Student: What is the target?

Tutor: It is apoptosis inhibitor 5 from a flowering plant of the Pentapetalae, possibly just one domain of the protein. The site spans helices and adjoining loops, mixing leucines with charged side chains.

Student: The target sequence is MAETSDDSPDVEKLYEYGERLNDAKDKFQHASDYEAILKATEEGSVKVKQLAAQLVPKFFKYFPTLSDRALNRHLELCEDDELGVRVQAIRGLPLLCKENPEHLPRIVDALGLLLLPAGETVERDAVHKALMTLLRRDIKSEFFCDG

The binder is a nanobody, starting as QVQLVESGGGLVQAGDSLRLSCAASGRTLILAPIGWFRQALGKEREFVAVISASGDSTYYTDSVKGRFTISRDNAKNTVYLQMNSLKPEDTAVYYCARGKMLASGISTRESEYDYWGQGTQVTVSS

Predicted starting complex, target first:
Amino acid sequence: MAETSDDSPDVEKLYEYGERLNDAKDKFQHASDYEAILKATEEGSVKVKQLAAQLVPKFFKYFPTLSDRALNRHLELCEDDELGVRVQAIRGLPLLCKENPEHLPRIVDALGLLLLPAGETVERDAVHKALMTLLRRDIKSEFFCDG
Amino acid sequence: QVQLVESGGGLVQAGDSLRLSCAASGRTLILAPIGWFRQALGKEREFVAVISASGDSTYYTDSVKGRFTISRDNAKNTVYLQMNSLKPEDTAVYYCARGKMLASGISTRESEYDYWGQGTQVTVSS
């Protein structure tokens, strides 16, 4: 079995972008690395898209000027043909509104719409888990206020 | 890659009905509004109808209001345009188009649609 399509230099570049962003003190100075990750969501291999599905939400809060593009690209990954890409992207949806509550309605709408056609058990479970993450976050917020 | 495919076009007589379908390869219609546009020979492409991602909102150009109905079946990843009481002036190539994911508003402007089908011919004879 040939695995050259999944071991491309593009996967290695994405790891490099992710590591630079992870290690950076002032992450906003690395917008070009984040833009490269967003571009990789468009035409990348399955492995590239799966990694991008992890990196986009991880660094989302640091790039507010790119937030609309990042959100749109991530939602595209939630509809990718490959189940593994979709599941990884769905798992990342709660992070897109963790520090950015203005996105919560759009993320909840996306999760609700994705639940209806989900025929695969693992995909349905990912949607359910993401919704539960958001619900638990709201409960912690109210509990925190009560002391 | 998103690819949209229209079907259901053909030659009919005035007063007839047709149902157009818009399907995407893969799963690319669930989170986006879908619009129908048409282009008659020698004319600019014009807006016909749009449906929101949820299906809760629709909007129609005045000339088709009451005659055309847009609907969607997200389980089948398909959008439909039911065209009743067809008139010769409805003759055109009909295109479906996908808008930005979960856009807060529906739009009649072509610039708000990022993917387009190849088109299906509808011809209405007198």
């Amino acid at each position: 079995m040939a695995e050259t399509s999944d071991d491309s230099p593009d996967v290695e570049k994405l790891y490099e972008y992710g590591e630079r962003l992870n290690d950076a003190k002032d992450k906003f100075q690395h917008a070009s690395d984040y833009e490269a990750i967003l571009k990789a969501t468009e035409e990348g291999s399955v492995k590239v898209k799966q990694l991008a599905a992890q990196l986009v939400p991880k660094f989302f809060k640091y790039f507010p000027t790119l937030s609309d593009r990042a959100l749109n690209r991530h939602l595209e990954l939630c509809e990718d043909d490959e189940l593994g890409v979709r599941v990884q992207a769905i798992r990342g949806l709660p992070l897109l509104c963790k520090e950015n509550p203005e996105h919560l309605p759009r993320i909840v709408d996306a999760l609700g719409l994705l639940l209806l056609p989900a025929g695969e058990t693992v995909e349905r479970d990912a949607v359910h888990k993401a919704l539960m993450t958001l619900l638990r976050r709201d409960i912690k917020s109210e509990f925190f206020c009560d002391g | 890659q998103v690819q949209l495919v229209e079907s259901g076009g053909g030659l009919v007589q005035a007063g007839d009905s047709l149902r157009l379908s818009c399907a995407a390869s893969g799963r690319t219609l669930i989170l986006a509004p879908i619009g129908w546009f048409r282009q008659a020979l020698g004319k600019e492409r014009e807006f016909v109808a749009v449906i929101s991602a949820s299906g809760d909102s629709t909007y129609y150009t005045d000339s088709v209001k009451g005659r055309f109905t847009i609907s969607r079946d997200n389980a089948k990843n398909t959008v439909y345009l039911q065209m009743n009481s067809l008139k010769p002036e409805d003759t055109a190539v009909y295109y479906c188009a996908r808008g930005k994911m979960l856009a807060s508003g529906i739009s009649t402007r072509e610039s708000e649609y990022d993917y387009w089908g190849q088109g299906t011919q509808v011809t209405v004879s007198s």

How should I read the results?

Tutor: Every structure and outcome here is a computed prediction, and none is a measurement. Numbering runs sequentially along each chain, without an antibody scheme. Each round changes the binder and is compared with the reference, the best design so far.

Student: The first round is L29E, in CDR1. Leu29 only grazes the target's Glu79.

Tutor: That is predicted to be very harmful, leaving no reliable binding pose. The new carboxylate may be repelled by Glu79.

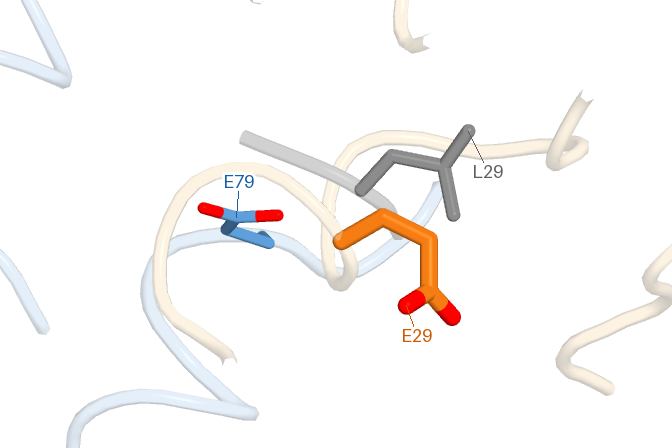
L29E beside the target's Glu79, with the old side chain gray, the new one orange and target residues blue. These views use one predicted model apiece and draw its polar contacts as dashes; the text counts only contacts that most of the models share.

Student: What about L31V? In CDR1, Leu31 rests against the target's Leu75, Glu79, Ala110, Leu113 and Leu114, and its backbone hydrogen-bonds to Glu79.

Tutor: The change is predicted to do great harm, and the complex becomes uncertain. Valine is also hydrophobic, but probably too short to fill this patch.

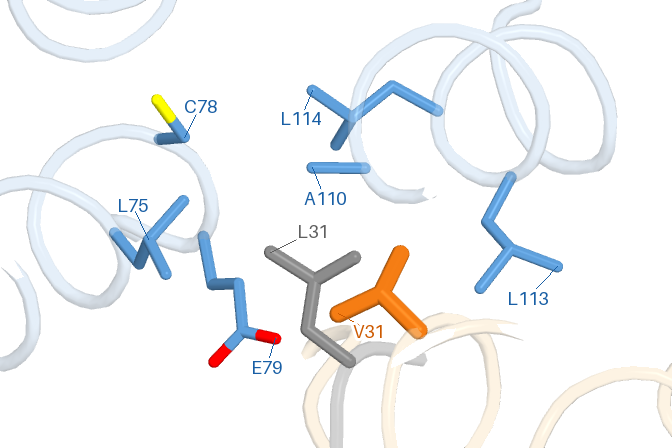
L31V among the target's Leu75, Ala110, Leu113 and Leu114.

Student: Next is T28Y/R98F. Thr28 in CDR1 brushes the target's Glu79, while Arg98 in CDR3 forms a salt bridge with its Glu76.

Tutor: Together they are predicted to be very harmful, with no trustworthy pose. Phenylalanine cannot keep the salt bridge and tyrosine adds bulk, but their effects cannot be separated.

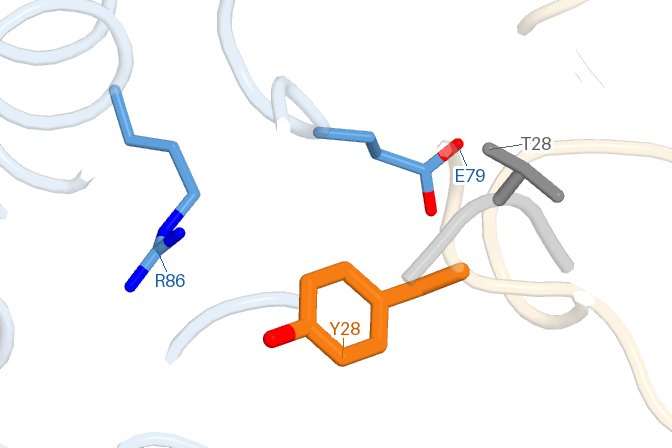
T28Y, laid onto the reference pose, near the target's Glu79 and Arg86.

Student: And G26D/R27G, both in CDR1? Gly26 just reaches the target's Asp81. Arg27 forms a salt bridge with the target's Glu123 and lies against its like-charged Arg86.

Tutor: Again the prediction is severe harm and no dependable pose. The pair removes a positive charge and adds a negative one near acidic target residues, and either might matter.

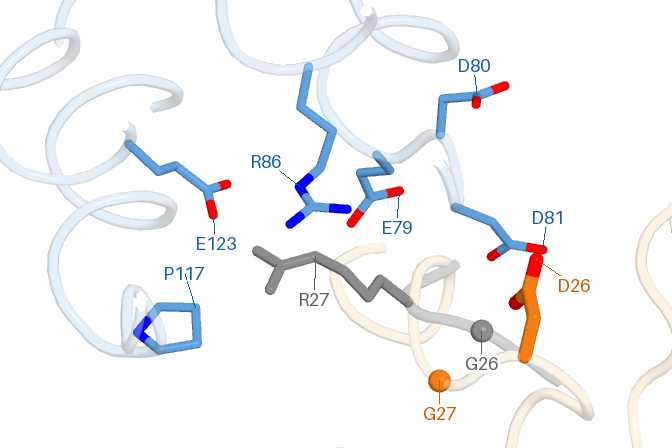
G26D/R27G, laid onto the reference pose, near the target's Asp81, Arg86 and Glu123.

Student: What if Leu31, on the target's leucine patch, changes by L31H?

Tutor: Histidine is predicted to be very harmful, and the binder finds no convincing placement. A flat, polar ring likely suits that greasy surface poorly. With the valine result, this suggests that both shape and hydrophobicity count.

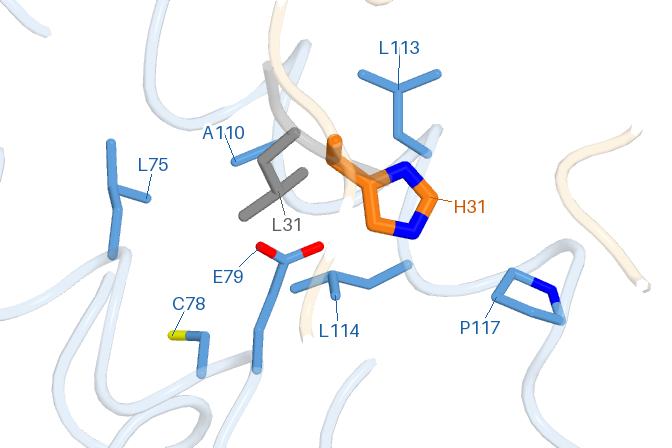
L31H, laid onto the reference pose, among the target's Leu75, Leu113 and Leu114.

Student: Now R27K/L102D. Arg27 pairs with the target's Glu123, and Leu102 in CDR3 lightly touches its Leu75 and Arg106.

Tutor: This pair is predicted to be very harmful too, with no reliable pose. Lysine keeps the charge, so aspartate near a hydrophobic surface is a plausible culprit, though it is not isolated.

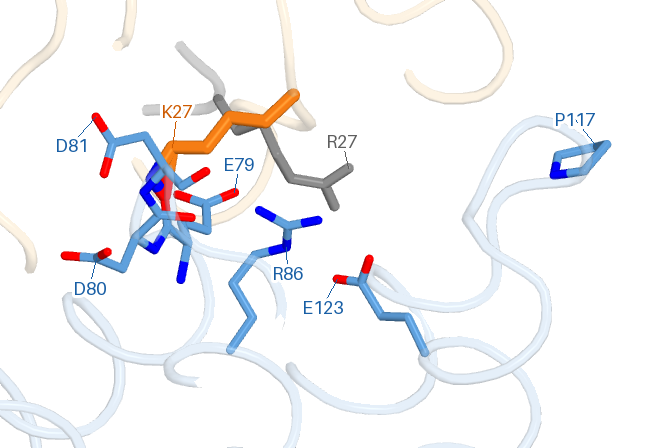
R27K near the target's Arg86 and Glu123.

Student: What does R27G do alone, taking Arg27 away from the target's Arg86 and Glu123?

Tutor: It is predicted to be harmless, about level with the reference. The salt bridge goes, but Gly27 makes a backbone hydrogen bond to the target's Asp81. The binder's Thr28 also bonds to Glu79, and its Leu102 settles against Leu75, perhaps compensating. That points to G26D, alone or in combination, as the earlier trouble. The starting design remains the reference.

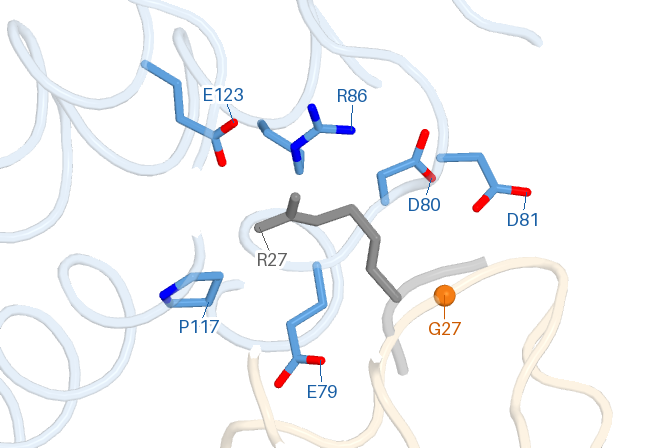
R27G near the target's Asp81, Arg86 and Glu123.

Student: Next comes M101G/A103M in CDR3. Met101 lies against the target's Leu75, Glu76 and Glu79, with a backbone hydrogen bond to Arg106. Ala103 has no lasting contact.

Tutor: The pair is predicted to be helpful and becomes the reference. Gly101 only skims the target's Asn72, while Met103 covers its Leu75, Arg106, Asp109, Ala110 and Leu113 and makes a backbone bond to Arg106. The backbones of the binder's Lys100 and Leu102 now bond to Asn72, and Leu102 nestles against Leu75. Glycine may let the loop rearrange as methionine reaches the hydrophobic patch, but neither earns the credit alone.

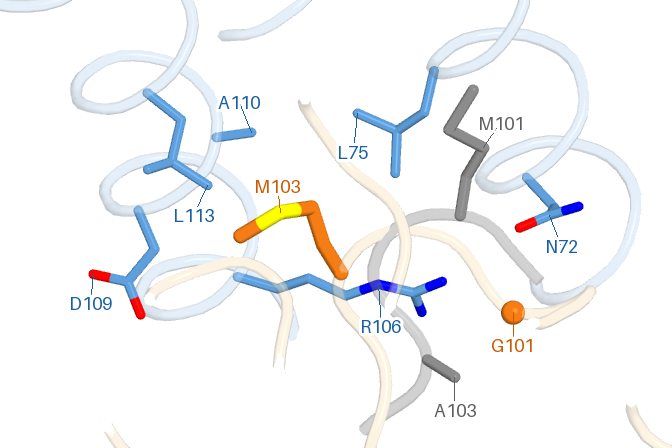
M101G/A103M, with the old binder laid onto the new pose, near the target's Asn72, Leu75, Arg106 and Leu113.

Student: How about L102Q/S104W? Leu102 now contacts the target's Asn72, Leu75 and Glu76, with backbone bonds to Asn72 and Arg106. Ser104, further along CDR3, grazes Arg106.

Tutor: They are predicted to be very harmful, and no pose is credible. Glutamine's polarity, tryptophan's bulk or both could be responsible.

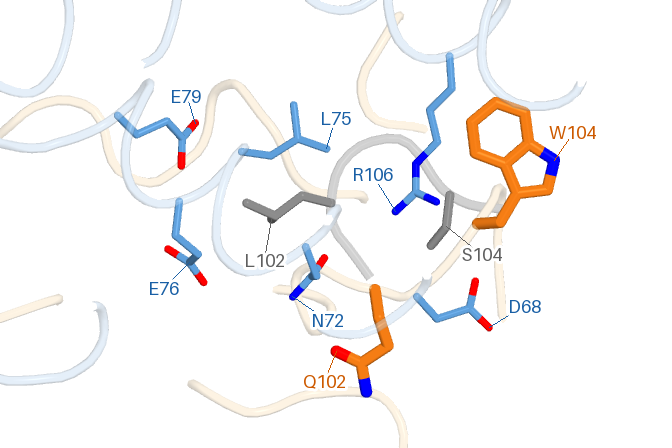
L102Q/S104W, laid onto the reference pose, near the target's Asn72, Leu75 and Arg106.

Student: And M103D? Met103 stretches across the target's Leu75, Arg106, Asp109, Ala110 and Leu113.

Tutor: Aspartate is predicted to do severe harm, leaving the placement uncertain. Although Arg106 is nearby, a short, charged side chain probably cannot replace the hydrophobic cover, and Asp109 may repel it.

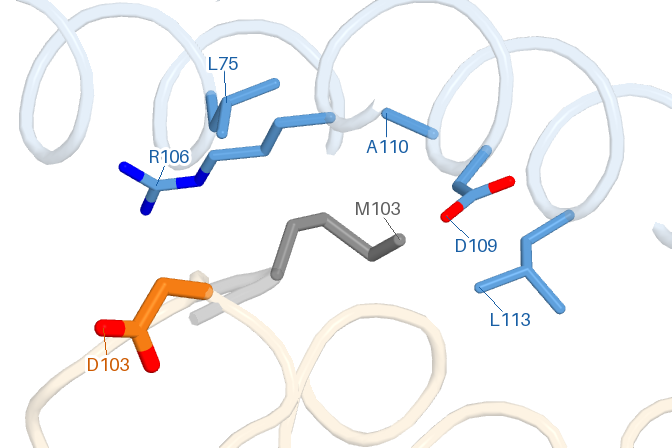
M103D among the target's Leu75, Arg106, Asp109 and Leu113.

Student: Then L102H, where leucine sits against the target's Asn72, Leu75 and Glu76?

Tutor: This is predicted to be harmful. His102 keeps the backbone bonds and adds hydrogen bonds to the target's Glu76 and Glu79. However, the binder's Lys100 loses its bond to Asn72, and its Met103 loses both Leu75 and the bond to Arg106. The new polar contacts seem to cost the neighbours their fit.

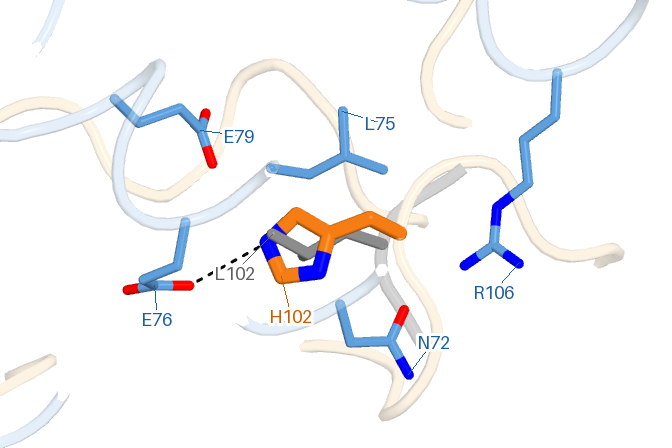
L102H near the target's Asn72, Leu75, Glu76 and Glu79.

Student: What about A53F in CDR2? Ala53 is only just in contact with the target's Leu113.

Tutor: The change is predicted to be very harmful, without a dependable pose. A ring might suit leucine chemically, but there is probably no room for one.

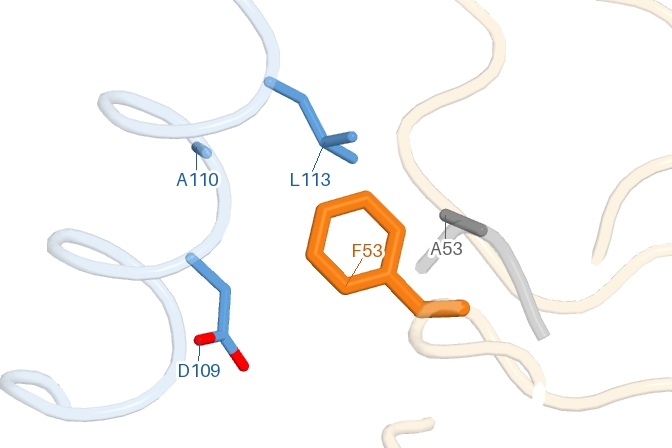
A53F near the target's Asp109, Ala110 and Leu113.

Student: Next is R27F/K100E. Arg27 meets the target's Arg86 and Glu123, and the backbone of Lys100 bonds to its Asn72.

Tutor: Severe harm is predicted, and the complex is again uncertain. Losing Arg27 was tolerated earlier, so the added ring or the charge reversal beside an acidic surface may be the cause.

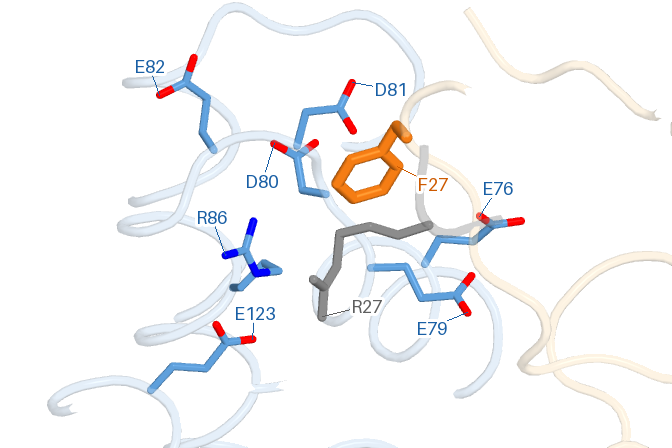
R27F, laid onto the reference pose, near the target's Glu79, Arg86 and Glu123.

Student: And L29G? Leu29 still makes only glancing contact with the target's Glu79.

Tutor: Glycine is predicted to be helpful, and this design becomes the reference. The Gly29 backbone hydrogen-bonds to Glu79. The binder's Arg27 gains bonds to the backbone of the target's Leu114 and Ala118, and its Ser104 bonds to Arg106. Glycine probably lets CDR1 settle closer, without the charge that glutamate brought.

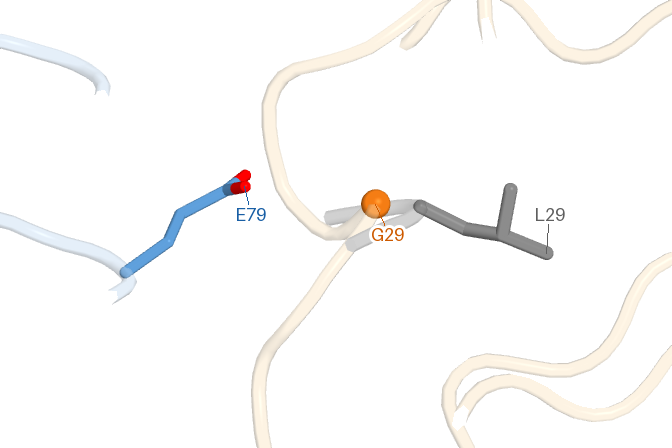
L29G beside the target's Glu79.

Student: What about T28L next door? Thr28 also just brushes the target's Glu79.

Tutor: It is predicted to be helpful and is carried forward as the reference. Leu28 itself still hardly touches Glu79, so its own contacts do not explain the gain. The binder's Arg27 now leans on Glu79, and its framework Asn74 meets the target's Leu116, suggesting an indirect adjustment.

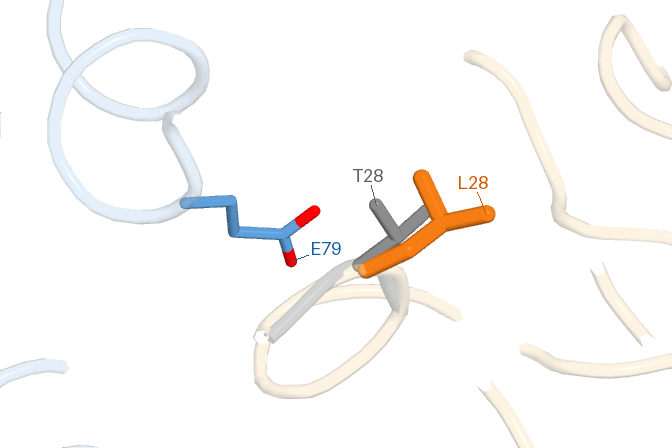
T28L beside the target's Glu79.

Student: Now R98K. At this stage Arg98 forms salt bridges with the target's Glu76 and Glu79.

Tutor: Lysine is predicted to be harmless, with no clear gain, so the reference keeps arginine. Lys98 retains only the bridge to Glu76, which suggests that a positive charge there is enough.

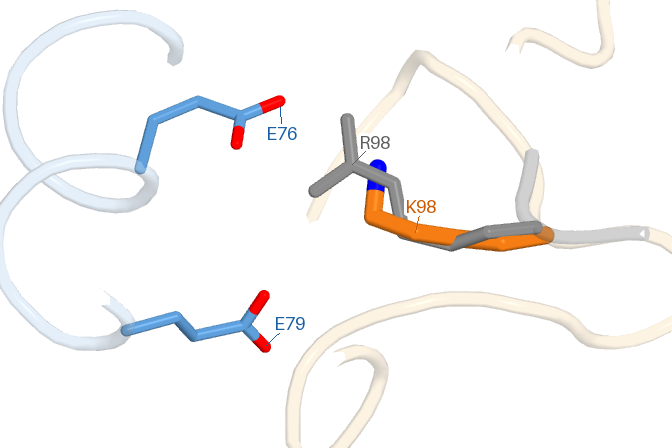
R98K near the target's Glu76 and Glu79.

Student: How does G101L fare? Gly101 only skims the target's Asn72.

Tutor: The change is predicted to be harmful. Leu101 contacts the target's Leu75 and Glu76 and makes a backbone bond to Arg106, much as Met101 did. The binder's Leu31 gains a backbone bond to Arg106, its Ala53 meets Leu113, and its Leu102 reaches Asp68. But Leu102 leaves Leu75, and both it and Lys100 lose their bonds to Asn72. A large side chain here seems to displace its neighbour.

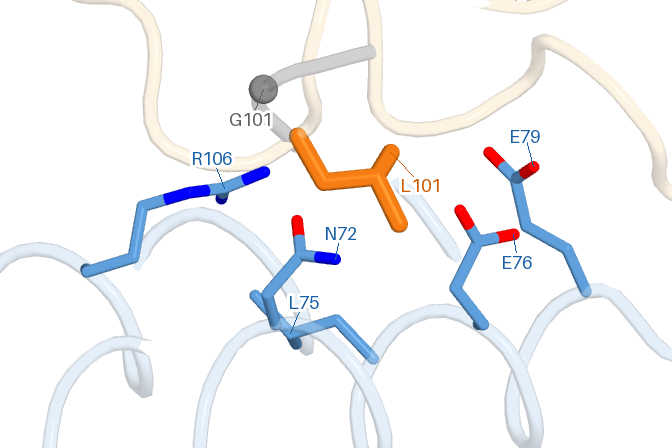
G101L near the target's Asn72, Leu75, Glu76 and Arg106.

Student: And L102T? Leu102 rests on the target's Asn72, Leu75 and Glu76, with backbone bonds to Asn72 and Arg106.

Tutor: Threonine is predicted to be very harmful. It keeps Leu75, Glu76 and the bond to Arg106, but lets go of Asn72. The binder's Lys100 also loses its bond to Asn72, and its Met103 the bond to Arg106. Like histidine, threonine apparently cannot hold the loop as leucine does.

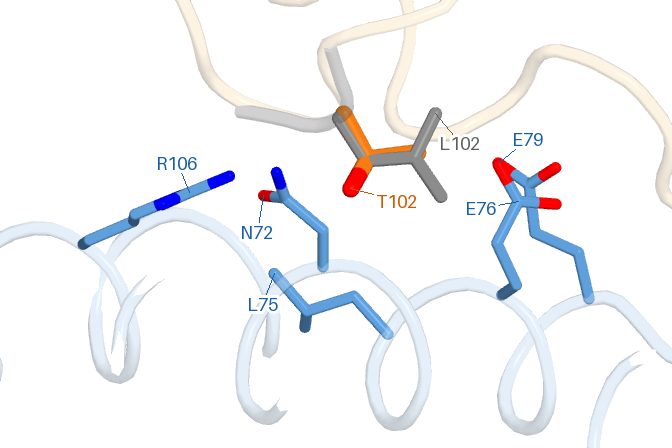
L102T near the target's Asn72, Leu75, Glu76 and Arg106.

Student: Which design is best overall?

Tutor: The one carrying T28L/L29G/M101G/A103M. It is predicted to be far better than the start, with a confidently modelled interface. Its sequence is QVQLVESGGGLVQAGDSLRLSCAASGRLGILAPIGWFRQALGKEREFVAVISASGDSTYYTDSVKGRFTISRDNAKNTVYLQMNSLKPEDTAVYYCARGKGLMSGISTRESEYDYWGQGTQVTVSS

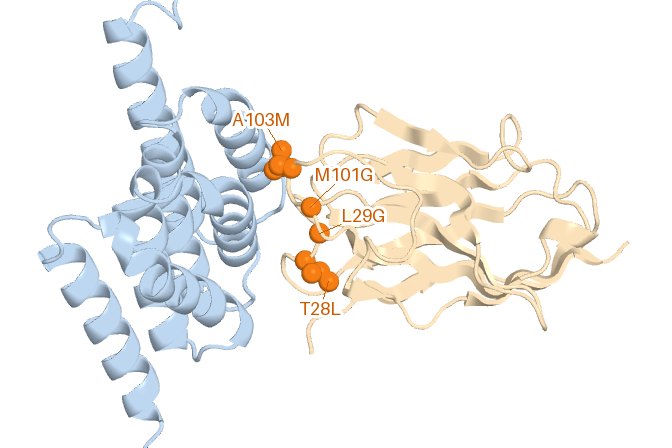
The final complex, with the target pale blue, the binder pale orange and side chains that differ from the start as orange spheres.

Student: So what does this target want from a binder?

Tutor: The predictions favor hydrophobic cover around the target's Leu75, Ala110, Leu113 and Leu114, supplied by the binder's Ile30, Leu31, Leu102 and Met103. Around that, they favor backbone hydrogen bonds from CDR1 to the target's Glu79, and from CDR3 to its Asn72 and Arg106. Glycine at binder positions 29 and 101 seems to permit this fit, and leucine at 28 appears to help indirectly. Position 98 suits a positive side chain facing the target's Glu76, while Arg27 was dispensable in the starting design.

They disfavor shorter or more polar replacements at binder positions 31, 102 and 103, and bulk at 53 or 101. Every variant that added an acidic residue also fared much worse, though several carried another change.